Side-chain edits to a nanobody modelled against streptococcal FabZ

The target was a 3-hydroxyacyl-ACP dehydratase FabZ family protein from Streptococcus: MDKISMIDNIIYLDTHRIITERRLTMSEDVFGDHFPLFPVLPGVLLLEMISQSLTLFLASFQFPNFFELNFEKVKFQNYARPGDCLKAEIVLKKETIKEYTFSADIKTDTKSIAKIKKIKIIKKGY

The starting nanobody, numbered sequentially along its chain, was: EVQLVESGGGLVQPGGSLRLSCAASGVIRNVLVMGWFRQAPGKGREFVATHLRWGGNERTNYADSVKGRFTISRDNAGNSVYLQMNSLRAEDTAVYYCLFATPVPGNIFAYEGYWGQGTQVTVSS

The two are predicted to dock like this:
Amino acid sequence: MDKISMIDNIIYLDTHRIITERRLTMSEDVFGDHFPLFPVLPGVLLLEMISQSLTLFLASFQFPNFFELNFEKVKFQNYARPGDCLKAEIVLKKETIKEYTFSADIKTDTKSIAKIKKIKIIKKGY
Amino acid sequence: EVQLVESGGGLVQPGGSLRLSCAASGVIRNVLVMGWFRQAPGKGREFVATHLRWGGNERTNYADSVKGRFTISRDNAGNSVYLQMNSLRAEDTAVYYCLFATPVPGNIFAYEGYWGQGTQVTVSS
Repeated sequence: MDKISMIDNIIYLDTHRIITERRLTMSEDVFGDHFPLFPVLPGVLLLEMISQSLTLFLASFQFPNFFELNFEKVKFQNYARPGDCLKAEIVLKKETIKEYTFSADIKTDTKSIAKIKKIKIIKKGY
Repeated sequence: EVQLVESGGGLVQPGGSLRLSCAASGVIRNVLVMGWFRQAPGKGREFVATHLRWGGNERTNYADSVKGRFTISRDNAGNSVYLQMNSLRAEDTAVYYCLFATPVPGNIFAYEGYWGQGTQVTVSS
């Protein structure tokens, strides 16, 4: 089964950051199996949005092939619900010979949804 | 097996222009990124320009050192990418490599990267 796309649009992209956007509607498959009376987006799909955004960033500016993604210090601050327009901002914090370090923030116009202080991606091919 | 073939390199005076082309010898579907990287003697390979295509989204990205002088484009029908290089400077001298990157199905953190053999660009007065 193909992965659910968590990115509708790329709002911004340069060598240091990517901002992506995902509008959530009531007809989304992502809500079909989760709290049918009070739908909220599962936290795993928020992390998936960050992962897909990182894929686009890394593909645009670096060599392919990554070995491992590690999320550290994840904070979920508010629920994401149908009607929300999520923006994920992912910022390159550090690059070494072996790894990248990013931070991520998912929010709407009115509320903060998730923050990840440190995301480590191991470069493959060393 | 897919092979990328660059062309269009050569010797040019400062202020001149060159147009690089890169074509794939086979069929590559769902190419996420087509781009150009370069390597000057004694230096590491550096990002020059990329074109990203994702689900109807398209973005071009340029290194700061080439913004306003270089333009990347790709063939709508397929497997070619181009780099128009204007106002060339001595520091643009390098071997230019094209890159096609496609995600491995089912693993968003793995890519198949296809690199060309490189084409020499020399800017010399």

All structures and binding outcomes described here were computed, and none was measured.

Variant 1. The binder edits L32Q, I108L, F109Y and Y111F were strongly disfavored by the calculation, and the starting sequence remained the working design. Binder L32 and Y111 had rested on target A59, I108 on target K3, and F109 on target S51 and L69. Added polarity at 32 or 109 may have disrupted this packing, but no reliable pose emerged to show it.

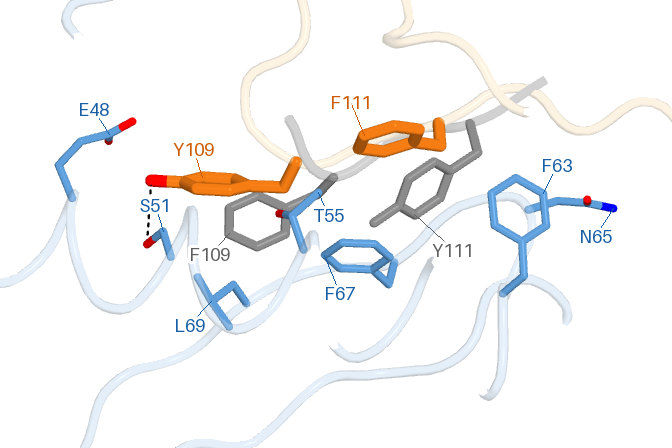
Y111F and F109Y near target S51, T55 and L69, with old side chains gray, new ones orange and target residues blue. Throughout, dashed lines are the polar contacts of just the one model drawn; the text follows the consensus of the predictions, so the two can differ.

Variant 2. L52F, R59D, F109Y and Y111F together ranked far lower, with an uncertain pose. Binder L52 had packed against target L56, while R59 had hydrogen-bonded to the target I10 backbone. Aspartate has neither arginine's reach nor its donor groups, although the edits shared with variant 1 could also have been responsible.

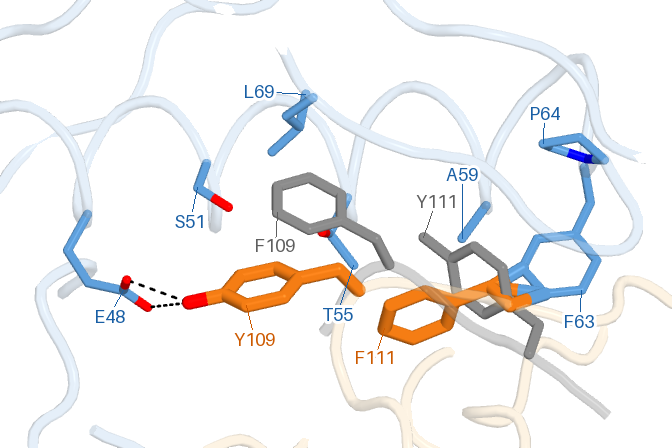
Y111F and F109Y near target S51, A59 and L69.

Variant 3. N57S, G106S and I108L were inferior by the score. Binder S57 kept the hydrogen bond to the target D8 backbone, L108 kept its target K3 and T55 contacts and added E48, and residue 106 still had no steady partner. Binder W54 also gained target I7, so the contacts did not explain the decline.

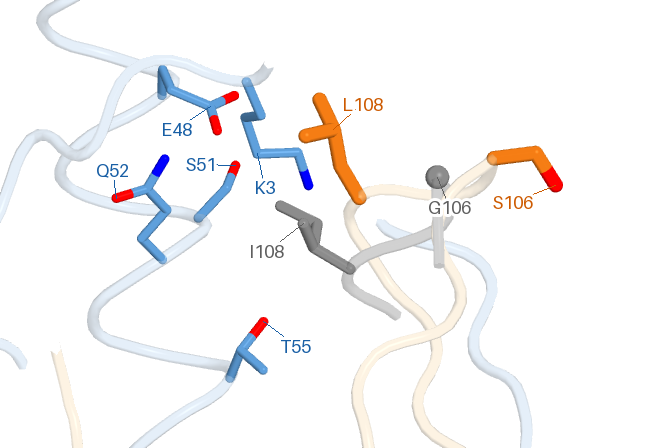
I108L and G106S near target K3, E48 and T55.

Variant 4. V33M, F109H, Y111T and G113Y were predicted to be highly deleterious. The binder could not be placed with confidence. Its V33 had sat against target A59 and S60, where methionine may have been too long, and the edits at 109 and 111 reduced the nonpolar surface of CDR3.

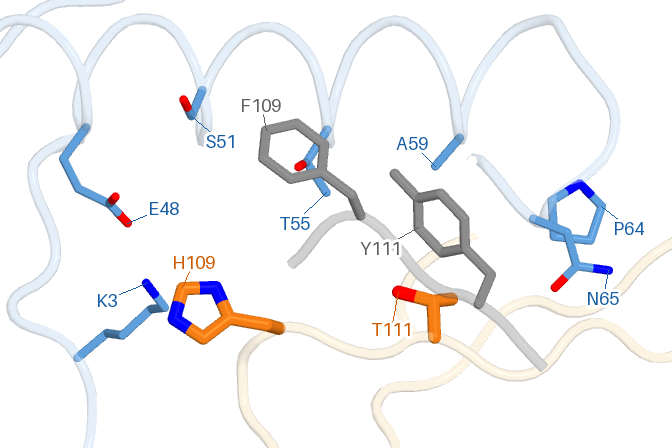
Y111T and F109H laid onto the earlier pose, near target S51, A59 and P64.

Variant 5. L32N, V33T, R59N and G113L ranked much lower and gave no dependable pose. Both CDR1 residues that had covered target A59 became polar, a plausibly poor match for its methyl group. Binder residue 59 also lost the long side chain that had lain along target I10 and L13.

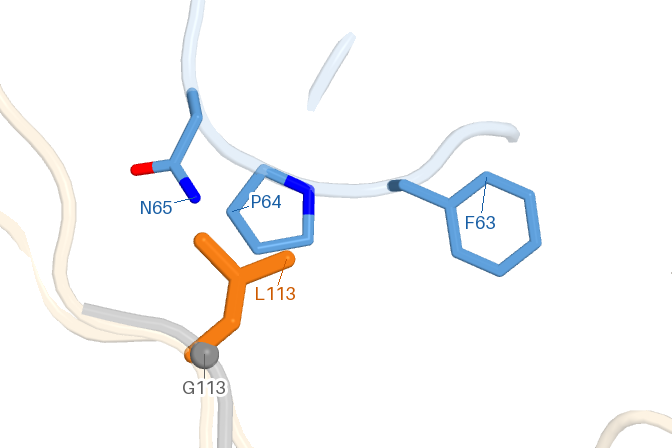
G113L laid onto the earlier pose, near target F63, P64 and N65.

Variant 6. The calculation heavily disfavored R59L, F109L, Y111W and G113D, and the pose was unresolved. Leucine at binder 59 could not donate arginine's hydrogen bond to the target backbone, and at 109 it removed the ring that had met target L69. Neither loss was isolated.

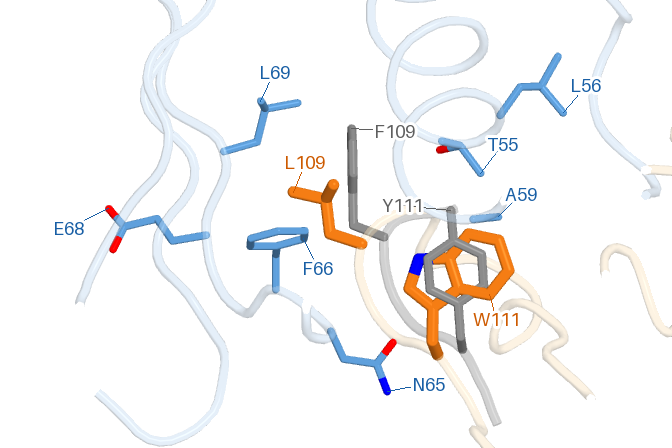
Y111W and F109L near target T55, A59 and L69.

Variant 7. L52I, W54Y, N57S and I108L were superior by the score and became the working design. In a shifted pose, binder I52 added target I10 to its L56 contact. Y54, like the tryptophan, packed on target L56, but it also packed on I7 and hydrogen-bonded to S5 and the I7 backbone, as suits a ring bearing a hydroxyl. Binder S57 moved its hydrogen bond from the target D8 backbone to that of I10, and L108 lost steady contact. Since N57S and I108L had also appeared in variant 3, the edits at 52 and 54 were the likelier source of the gain.

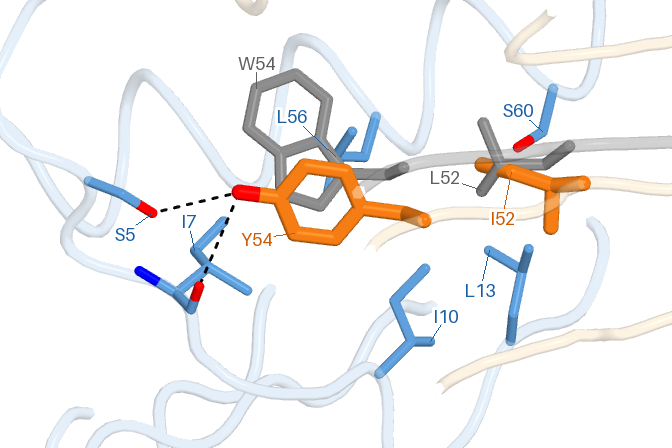
W54Y and L52I near target S5, I7, I10 and L56.

Variant 8. V33F, I52F, S57G and R59K were markedly inferior by the score, with no trustworthy pose. Rings may have crowded the sites of binder V33 and I52 against the target helix at L56 to S60. The edits also replaced binder S57 and R59, which had bonded to the target backbone at I10 and I11, respectively.

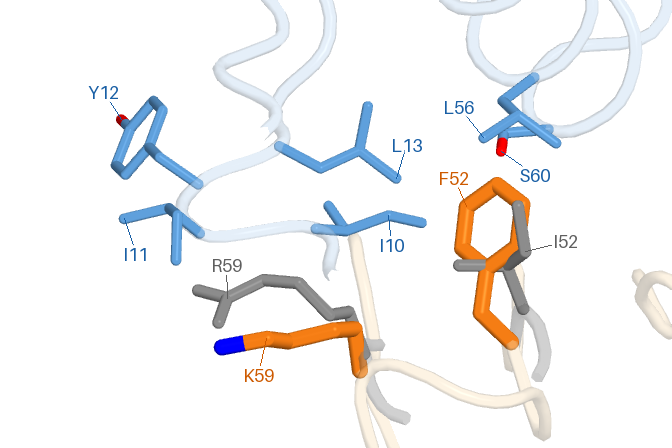
R59K and I52F laid onto the earlier pose, near target I10, I11 and L56.

Variant 9. V33I, V104R, Y111L and G113N were predicted to be beneficial and were carried forward. Binder I33 stayed on target A59 and S60, and residue 104 still made no steady contact. Y111 had packed on target L58 and A59, whereas L111 only grazed A59. N113 formed a new hydrogen bond to target Q62, a natural pairing of amides. The pose shifted again: binder F109 gained target I7 and L56, and binder N61 bonded to the target L13 backbone, although S57 stopped packing on I10. The benefit may have come from this reseating as a whole.

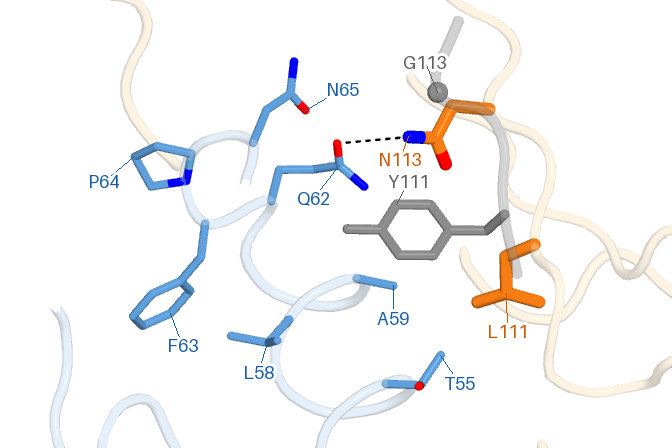
Y111L and G113N near target L58, A59 and Q62.

Variant 10. G55K, A101I, G106S and F109T ranked far below the working design and lacked a credible pose. Binder G55 and A101 had made little or no contact, while G106 had formed a backbone hydrogen bond with target K3. F109 had nestled among target S5, I7, Q52 and L56, a site that threonine was probably too small to fill.

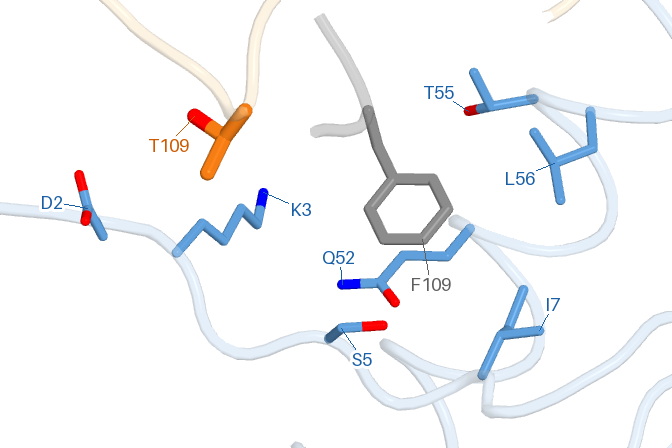
F109T laid onto the earlier pose, near target S5, I7, Q52 and L56.

Variant 11. I33V, I52L, L111Y and N113D were disfavored by the calculation. Binder V33 kept the same partners, L52 added target L13, and Y111 packed on target A59. However, D113 lost the hydrogen bond to target Q62, and binder Y54 lost target I10. These losses may have outweighed the added packing.

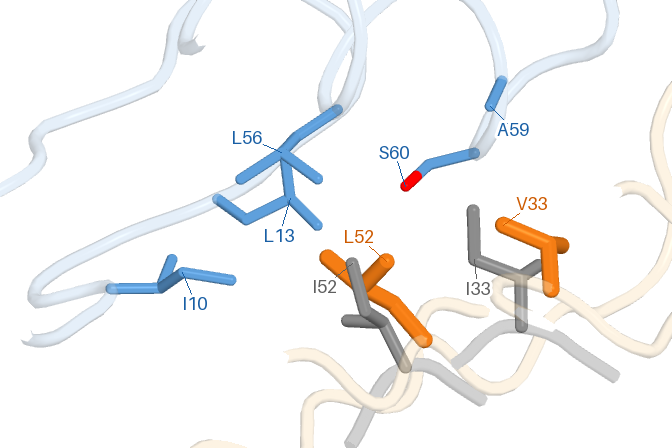
I52L and I33V near target I10, L56, A59 and S60.

Variant 12. T50I, S57K, G106N and L111I were predicted to be severely deleterious, and the pose was indeterminate. Binder L111 had only brushed target A59, but T50, S57 and G106 had bonded to the target backbone at S60, I10 and K3, respectively. Losing the small hydroxyl side chains at 50 and 57 may have disturbed that close approach.

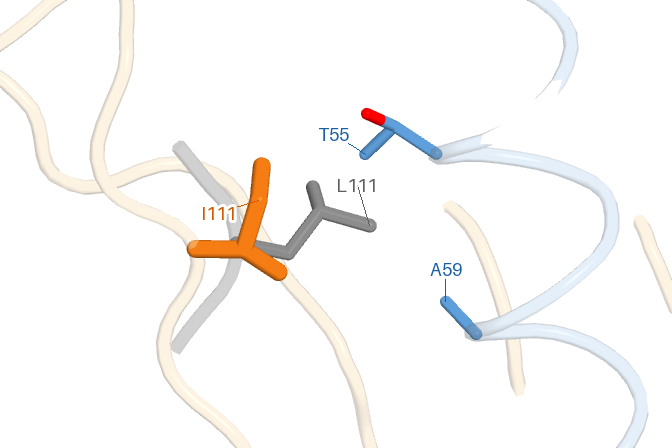
L111I laid onto the earlier pose, near target T55 and A59.

Variant 13. I52W, G55H, R59I and F109H ranked much lower, without a settled pose. Tryptophan was possibly too bulky for the site of binder I52 at target I10 and L56. Isoleucine could not reproduce the bonds from binder R59 to the target I10 and I11 backbone, and histidine made position 109 more polar.

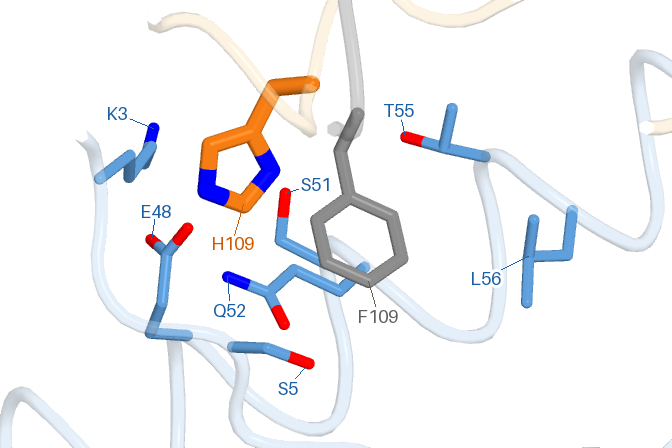
F109H laid onto the earlier pose, near target S5, Q52 and L56.

Variant 14. Y54S, S57Q, R59K and N107D were strongly disfavored by the calculation. No reliable pose was found. Serine kept a hydroxyl at binder 54 but lacked the ring that had covered target I7, I10 and L56. Lysine preserved the charge at binder 59, but not the branched guanidinium group suited to bridging neighboring backbone carbonyls.

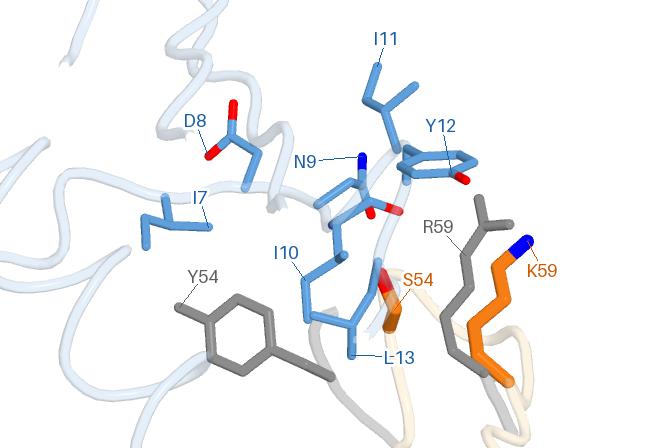
Y54S and R59K laid onto the earlier pose, near target I7, I10, I11 and L13.

Variant 15. G55K, G106S, N107S and A110D were predicted to be roughly neutral and were not retained. Binder G55 had only skimmed target D8 and N9, whereas K55 packed on D8 and hydrogen-bonded to S5 and the I7 backbone. Binder residues 106 and 107 lost their hold on target K3, and 110 still had no steady partner. The gain and loss may have cancelled.

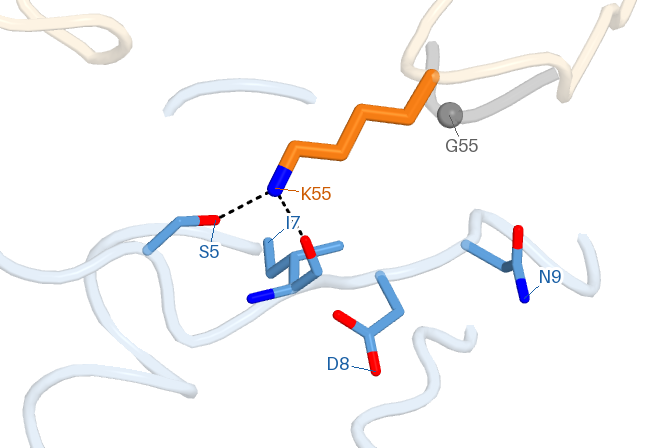
G55K near target S5, I7, D8 and N9.

Variant 16. G55D, F109Q and L111T were far inferior by the score and left the pose in doubt. Aspartate at binder 55 would have brought a like charge near target D8, and glutamine at 109 replaced the ring against target I7 and L56 with a polar chain. Either could have contributed.

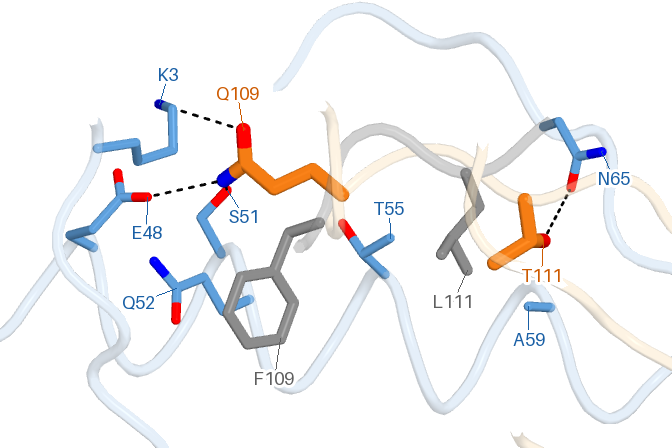
F109Q and L111T near target Q52, T55 and A59.

Variant 17. I33E, I52M, Y54D and N107E ranked far lower, with no convincing pose. Carboxylates replaced binder I33 and Y54, which had covered target A59 and the I7, I10 and L56 patch. Burying charge against these nonpolar residues was probably costly.

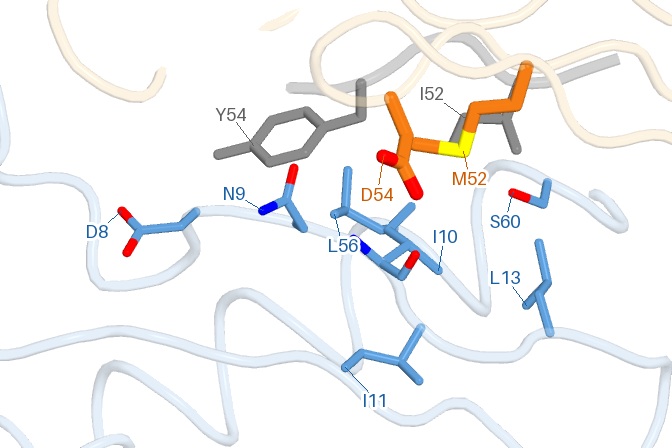
Y54D and I52M laid onto the earlier pose, near target I10, L13 and L56.

Variant 18. I33V, G55K and A101V were favored by the calculation and adopted. Binder V33 retained target A59 and S60, and V101 gained a light touch on A59 and Q62. K55 again donated hydrogen bonds to target S5 and the I7 backbone, this time with binder G106 and N107 left intact, which may explain the contrast with variant 15. Binder L32 gained target L56 and S57 regained packing on I10, while R59 stopped packing on I11.

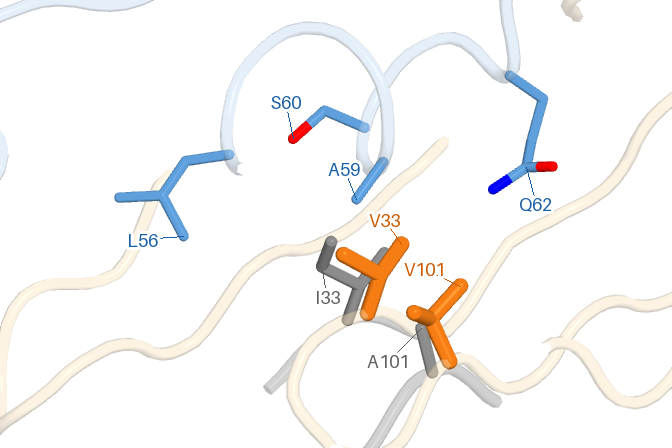
I33V and A101V near target A59, S60 and Q62.

Variant 18 was the best design overall, ranking far higher than the start with a confidently predicted interface. It carried L52I, W54Y, G55K, N57S, A101V, V104R, I108L, Y111L and G113N: EVQLVESGGGLVQPGGSLRLSCAASGVIRNVLVMGWFRQAPGKGREFVATHIRYKGSERTNYADSVKGRFTISRDNAGNSVYLQMNSLRAEDTAVYYCLFVTPRPGNLFALENYWGQGTQVTVSS

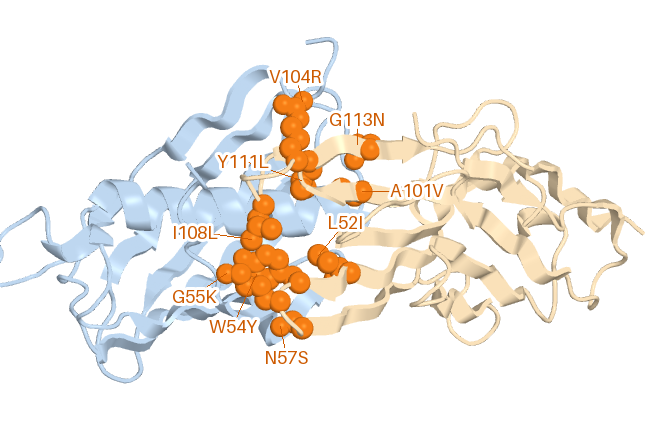
The final complex, with the target pale blue, the binder pale orange and side chains that differ from the start as orange spheres.

The predictions favored nonpolar cover for target I7, I10, L56 and A59, supplied by binder leucine at 32, valine or isoleucine at 33, isoleucine at 52, tyrosine at 54 and phenylalanine at 109. Around this core they favored hydrogen bonds, mostly to exposed target backbone: binder Y54 and K55 to target S5 and I7, S57 to I10, R59 to I11, N61 to L13, T50 to S60, G106 to K3, and N113 to Q62. Binder framework residues F37, F47 and W115 completed the interface around target F61 and Q62.

Every variant that replaced binder R59 or F109 ranked far lower, so the predictions favored keeping both. They also argued against bulky rings at 33 and 52, and against acidic residues at 33, 54, 55 and 113. Because edits always came in groups, these preferences remain inferences about individual positions.